Sequence variants of a minibinder against avidin/streptavidin

The target was avidin/streptavidin, with the sequence: MTLIADQNGGLSGQYNSAVGNATDFYNLTGRFDTLPPSDAGISVGWVVTYNNEQRNAHSTATWSGQYFNNSSVETILTQWLLTTSSTQADVWESTLVGHDEFTRAEISG

The starting binder had the sequence: SAWRQVLTIDTMLDHMRQYRDFMRRAVEDPGGRYRLSPAERRQLEELMAEFEAFAAKGPRQDRAEVARLYERFRDAAERIFGLIH

Co-folded model of the target and the binder:
Amino acid sequence: MTLIADQNGGLSGQYNSAVGNATDFYNLTGRFDTLPPSDAGISVGWVVTYNNEQRNAHSTATWSGQYFNNSSVETILTQWLLTTSSTQADVWESTLVGHDEFTRAEISG
Amino acid sequence: SAWRQVLTIDTMLDHMRQYRDFMRRAVEDPGGRYRLSPAERRQLEELMAEFEAFAAKGPRQDRAEVARLYERFRDAAERIFGLIH
């Protein structure tokens, strides 16, 4: 996953699953707090719709979490929702929920 | 600005619990929304049974065993239901 933060609290980039391949990149957009309190996490959230040029999974995932930098160890701790398209009668069973942690990764050239 | 998902035993078990609950609803659906084949139904029932047996072992779980089961859950969820995460 790539996250690009702008000066106005915008997030952009691309999301790929942990099992991802060249066809599993999806655009992300989000927000973050530009004025966080001292000694606390930076609140952050982003959304991915699993629709790209190759496939459409008819689903949307959201992450809500916090960024931390503890002694140069950067993490993002999140809770997520994954909603898949359903009939209106099936909406109550259409969403999965979990938690994810992210760490910095080096981009191999 | 590259980031990777960290898969802990706790994270993988939590994700599998969510997939298991979803798979159970799909297998038990009298309306047939997912139109599971007999082979798909057997595969989901086996995965759910393996998770239940694995979860019953308690806190001394091998991360490599958990990761192998988790990959099978994710592969089945993507292949049968088109779930990506």

All structures and binding effects described here were predicted by computation, and none was measured.

Trial 1 combined p.Asp29Asn and p.Arg74Val. Binder Asp29, in a loop, had no stable target contact, and Arg74, in helix 3, rested against target Val19. When both replacements entered the starting binder, predicted binding improved, and this variant became the parent sequence. Asn29 stayed off the interface, while Val74 kept the Val19 contact, plausibly suiting that nonpolar partner better than a long, charged side chain. Binder Arg33 also traded its salt bridges for a hydrogen bond to target Thr84, so the source of the gain was uncertain.

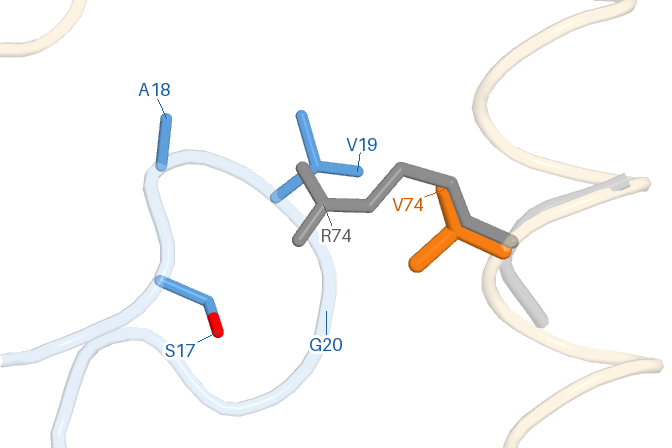
Replacement p.Arg74Val near target Ala18 and Val19, with the old side chain gray, the new one orange and target residues blue. These views use one predicted model apiece and draw its polar contacts as dashes; the text goes by what most predictions agree on, which may be fewer bonds.

Trial 2 made p.Leu83Ile in the binder's C-terminal loop, where leucine lay against target Thr84. The variant was predicted to bind about as well as the parent sequence, which was retained. Ile83 only grazed target Leu82 and Thr84, suggesting that close packing here was dispensable with a similar aliphatic side chain.

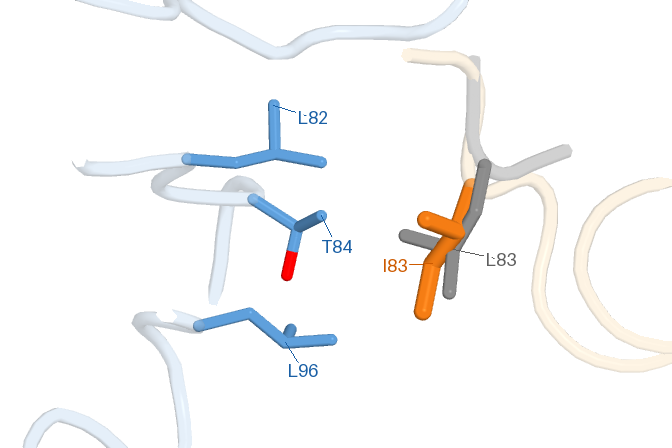
Replacement p.Leu83Ile with target Leu82, Thr84 and Leu96.

Trial 3 paired p.Trp3Asp with p.Ile84Val. Trp3, on the binder's strand, nestled among target residues including Leu3, Tyr67, Ile76, Phe102 and Arg104, while loop residue Ile84 touched target Tyr50, Arg55 and Ala57. The pair weakened predicted affinity and was dropped. Asp3 formed a salt bridge with target Arg104, Val84 lost target Arg55, and the binder shifted, changing its backbone pairing with the target. The indole had probably held the strand in register by filling a largely hydrophobic site.

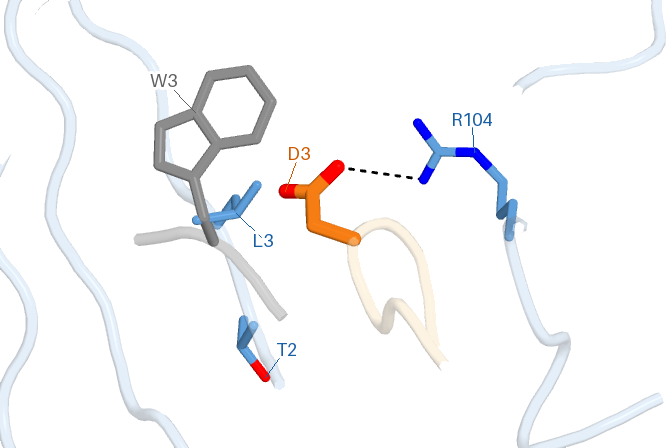
Replacement p.Trp3Asp with target Thr2, Leu3 and Arg104, the old binder overlaid on the new pose.

Trial 4 placed p.Thr11Tyr and p.Phe22Asn in helix 1. Binder Thr11 had brushed target His99 and Asp100, and Phe22 had leaned on target Leu96. With these replacements, modelled binding declined, and the parent sequence stood. Tyr11 met His99 and hydrogen-bonded to Asp100, but binder Asp14 and His15 lost contacts there, and Asn22 scarcely reached Leu96. Crowding of a polar network, loss of hydrophobic cover, or both may have been responsible.

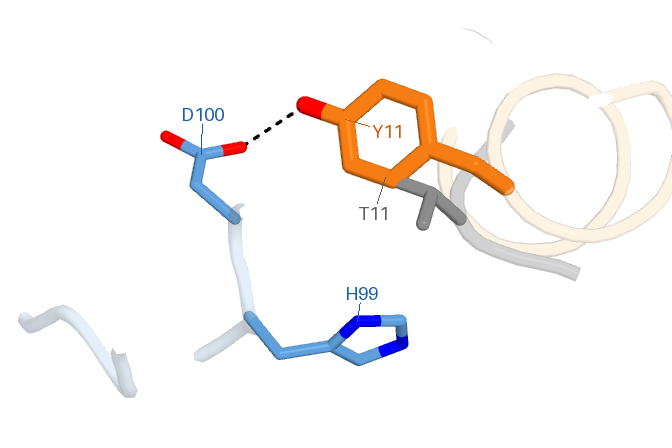
Replacement p.Thr11Tyr with target His99 and Asp100.

Trial 5 altered the binder's termini with p.Ser1Tyr and p.His85Val. Ser1 had hydrogen-bonded to target Leu3 and Arg104. His85 had sat against target Trp63 and Trp80, with hydrogen bonds to Tyr15, Ser17, Trp80 and Asp100. This variant was a weaker predicted binder than the parent sequence and was set aside. Tyr1 kept the backbone bond to Leu3 but merely rested on Arg104, and Val85 touched target Trp80 and Leu82 without hydrogen bonding. Nonpolar contact apparently did not compensate for the lost polar bonds.

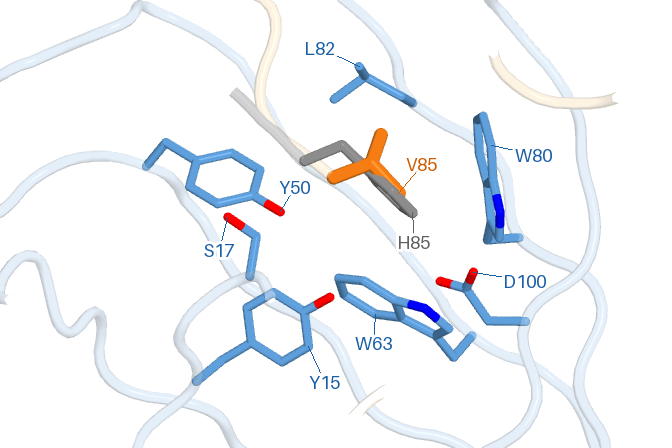
Replacement p.His85Val with target Trp63, Trp80, Leu82 and Asp100.

Trial 6 comprised p.Ala2Asn and p.Arg33Gln. Binder Ala2 had paired with the backbone of target Ala105, and loop residue Arg33 had hydrogen-bonded to target Thr84 and Ser85 while touching Ser86. The replacements left computed affinity essentially unchanged and were not kept. Asn2 added contacts with target Thr2, Glu106 and Ile107, whereas Gln33 lost the Thr84 bond. These changes may have cancelled, or each may have mattered little.

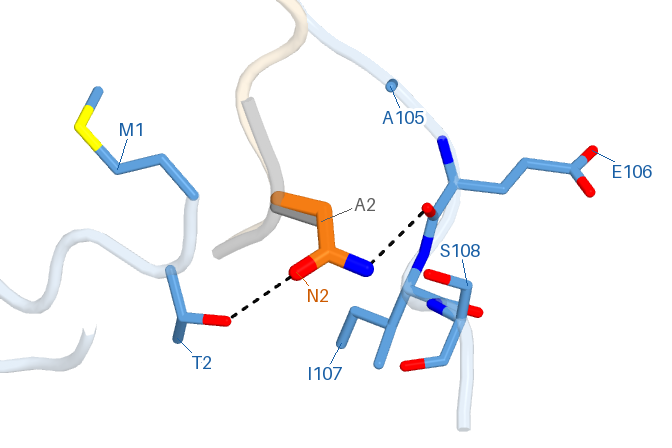
Replacement p.Ala2Asn with target Thr2, Ala105, Glu106 and Ile107.

Trial 7 combined p.Phe22Leu, p.Tyr34Ala and p.Leu83Tyr. Binder Phe22 had covered target Leu96, while Leu83 and, marginally, loop residue Tyr34 had met target Thr84. When these entered the parent sequence, predicted binding fell, and none was retained. Tyr83 still reached Thr84, but Leu22 and Ala34 made no lasting target contact, and binder Arg33 lost its Thr84 bond. Removing the rings at positions 22 and 34 may have loosened this region, although a cost from the larger Tyr83 could not be excluded.

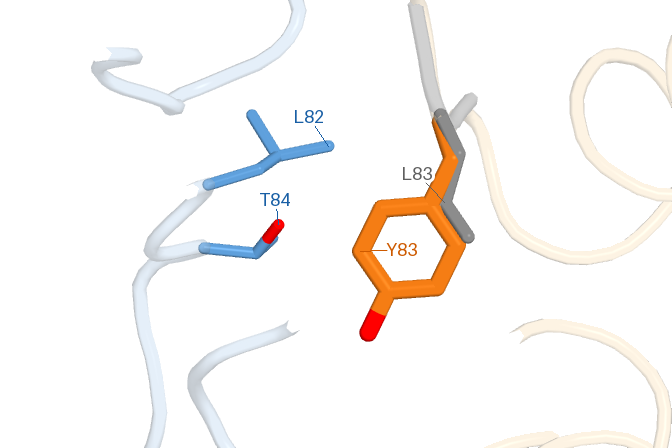
Replacement p.Leu83Tyr with target Leu82 and Thr84.

Trial 8 introduced p.Arg33Trp and p.Ile84Arg. Binder Arg33 had engaged target Thr84 through Ser86, and Ile84 had adjoined target Tyr50, Arg55 and Ala57. The variant was predicted to bind far more weakly than the parent sequence and was discarded. Trp33 lay against Ser85 and Ser86 without the Thr84 bond. Arg84 gained a salt bridge to target Asp24 but brought its positive charge close to target Arg55, so repulsion and poorer nonpolar packing probably contributed.

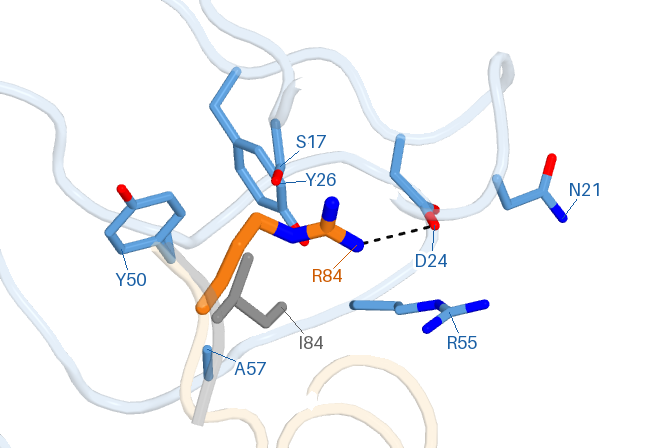
Replacement p.Ile84Arg with target Asp24, Tyr26, Tyr50 and Arg55.

Trial 9 applied p.Trp3Gln and p.Ile84Met, changing the tryptophan seated among target Tyr67, Ile76 and Phe102 and the isoleucine beside target Tyr50 and Arg55. The combination lowered expected affinity, leaving the parent sequence in place. Gln3 packed only against target Arg104, and Met84 exchanged target Arg55 for Tyr26. The strand slipped as in trial 3, implying that the missing indole, more than aspartate's charge, underlay both shifts.

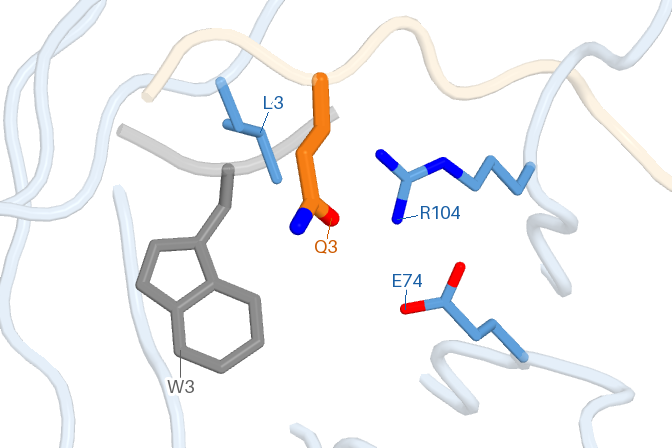
Replacement p.Trp3Gln with target Leu3, Glu74 and Arg104, the old binder overlaid on the new pose.

Trial 10 combined p.Gln5Asn, p.Val6Arg and p.Phe54Ile. Gln5, on the binder's strand, had contacted target Ala18, Asp100 and Phe102, and the adjacent Val6 had contacted target Glu101 and Thr103. Phe54, in helix 2, had no regular target partner. With these replacements, modelled binding improved, and the variant became the parent sequence. Asn5 and Arg6 preserved the earlier contacts, and Arg6 added a salt bridge to Glu101. That charge pairing was a likely contributor, although Ile54, still off the interface, might have acted through the fold.

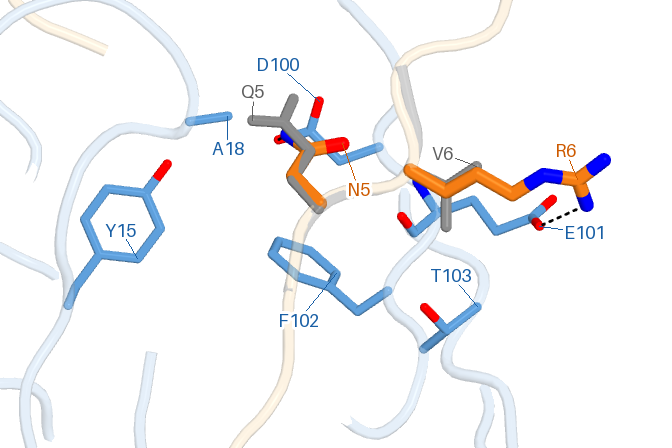
Replacements p.Gln5Asn and p.Val6Arg with target Ala18 and Asp100 through Thr103.

Trial 11 paired p.Arg25Gln with p.Ile84Ala. Arg25, in binder helix 1, had touched target Trp92 and formed a salt bridge with Glu93, while Ile84 had met target Tyr50, Arg55 and Ala57. The variant was a weaker computed binder than the parent sequence and was not adopted. Gln25 retained only Trp92, and Ala84 only Tyr50. Both the missing charge pair and the reduced nonpolar surface could have mattered.

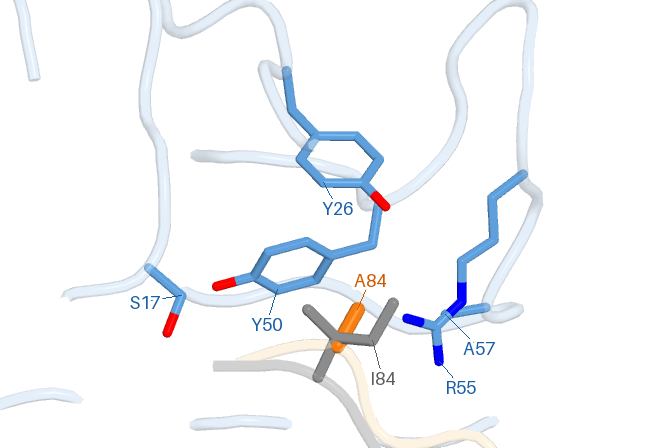
Replacement p.Ile84Ala with target Tyr50, Arg55 and Ala57.

Trial 12 placed p.Glu71Ser and p.Glu78Tyr in helix 3. Binder Glu71 had touched target Val19, and Glu78 had formed a salt bridge with target Arg55. The pair reduced predicted affinity and was dropped. Ser71 lost contact with the target, and Tyr78 offered Arg55 only a hydrogen bond, presumably a poor substitute for an opposite charge.

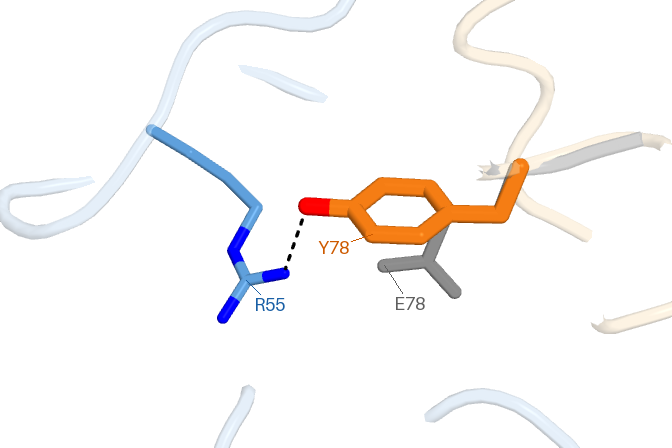
Replacement p.Glu78Tyr with target Arg55.

Trial 13 introduced p.Glu78Ser and p.Leu83Ser, replacing the binder's partners for target Arg55 and Thr84, respectively. When both were present, modelled binding declined sharply, and the parent sequence was kept. Each serine hydrogen-bonded to its predecessor's partner, but binder Asp14 lost its hold on target His99. Small polar groups seemingly could not replace a charge and an aliphatic side chain together, though the share of each was unresolved.

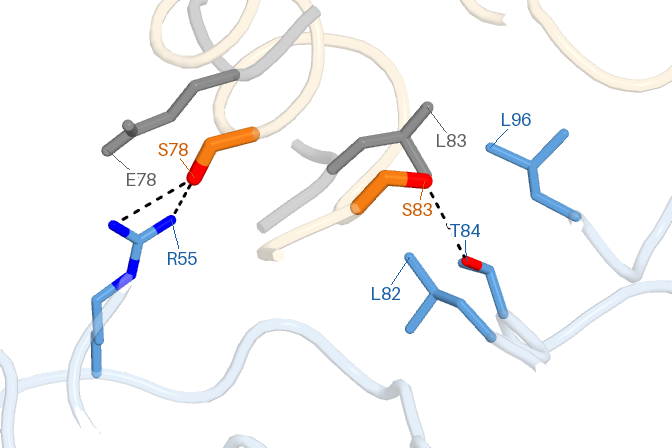
Replacements p.Leu83Ser and p.Glu78Ser with target Arg55, Leu82 and Thr84.

Trial 14 made p.Gln18Ala in helix 1, where the binder's glutamine had touched target Val97 and hydrogen-bonded to its backbone. This variant was a stronger predicted binder and became the parent sequence. The alanine lay against target Leu96, binder Arg17 took over bonding to the Val97 backbone, and binder Thr11 and Asp14 gained contacts with target Glu101 and His99, respectively. The smaller side chain probably let the helix settle more closely on the target strand.

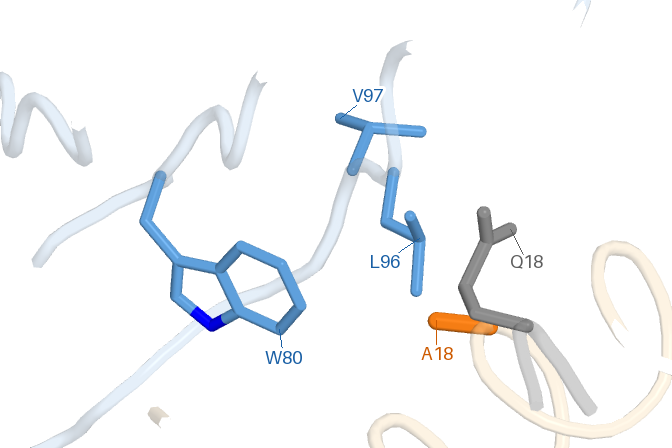
Replacement p.Gln18Ala with target Trp80, Leu96 and Val97.

Trial 15 combined p.Asn5Gln with p.Ala77Met. Binder Asn5 had contacted target Ala18, Asp100 and Phe102, whereas Ala77, in helix 3, had no consistent target contact. The pair raised expected affinity and was carried into the parent sequence. The longer Gln5 added a hydrogen bond to the backbone of target Ala18, which may have helped, while Met77 stayed off the interface. Because trial 10 had improved while carrying the reverse replacement at position 5, the contacts did not settle the cause.

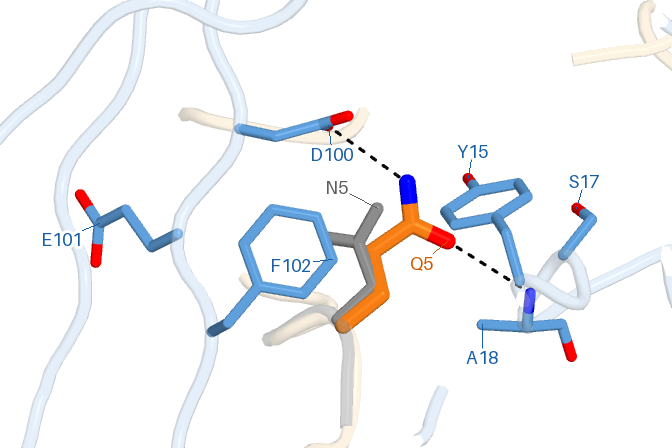
Replacement p.Asn5Gln with target Ala18, Asp100 and Phe102.

Trial 16 paired p.Ala2Glu with p.Ile84Pro. Binder Ala2 had bonded to the backbone of target Ala105, and Ile84 had touched target Tyr26, Tyr50, Arg55 and Ala57. When these entered the parent sequence, computed binding declined, and neither was kept. Glu2 preserved the backbone bond, but Pro84 lost Tyr26, and binder His85 lost contacts with target Tyr50 and Trp63. Proline's rigid backbone may have displaced the terminal histidine.

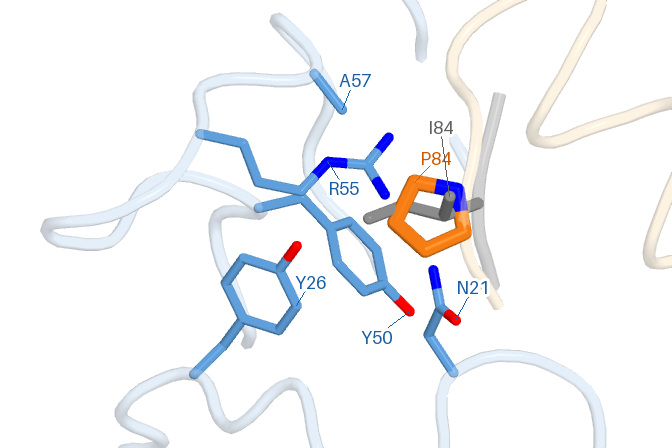
Replacement p.Ile84Pro with target Tyr26, Tyr50, Arg55 and Ala57.

The best design came from trial 15 and was predicted to bind far better than the starting binder, with a confidently modelled interface. It carried p.Val6Arg, p.Gln18Ala, p.Asp29Asn, p.Phe54Ile, p.Arg74Val and p.Ala77Met, position 5 having returned to glutamine.

Its sequence was: SAWRQRLTIDTMLDHMRAYRDFMRRAVENPGGRYRLSPAERRQLEELMAEFEAIAAKGPRQDRAEVARLYERFVDAMERIFGLIH

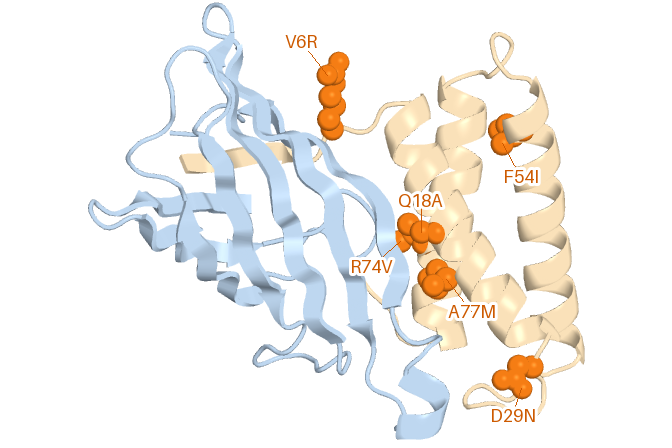
The whole final complex, with the target pale blue, the binder pale orange and side chains differing from the start as orange spheres.

Overall, the predictions favored a binder anchored at both ends, although most positions were changed only in combination. At the N-terminus, they favored a backbone-paired strand with a large aromatic Trp3, followed by an amide at position 5 near target Asp100 and a positive Arg6 opposite target Glu101. At the C-terminus, they favored leucine or isoleucine at 83, a branched nonpolar Ile84 against target Tyr50 and Ala57, and a hydrogen-bonding His85 beside target Trp63 and Trp80. Between these anchors, the preferred binder had a small Ala18, an aromatic Phe22 on target Leu96, a nonpolar Val74 on target Val19, and charged Arg25 and Glu78 facing target Glu93 and Arg55. The predictions disfavored variants with polar residues at 3, tyrosine at 11, smaller residues at 22, no charge at 25 or 78, serine or tyrosine at 83, valine at 85, or any tested substitute for Ile84, particularly a positive charge beside target Arg55.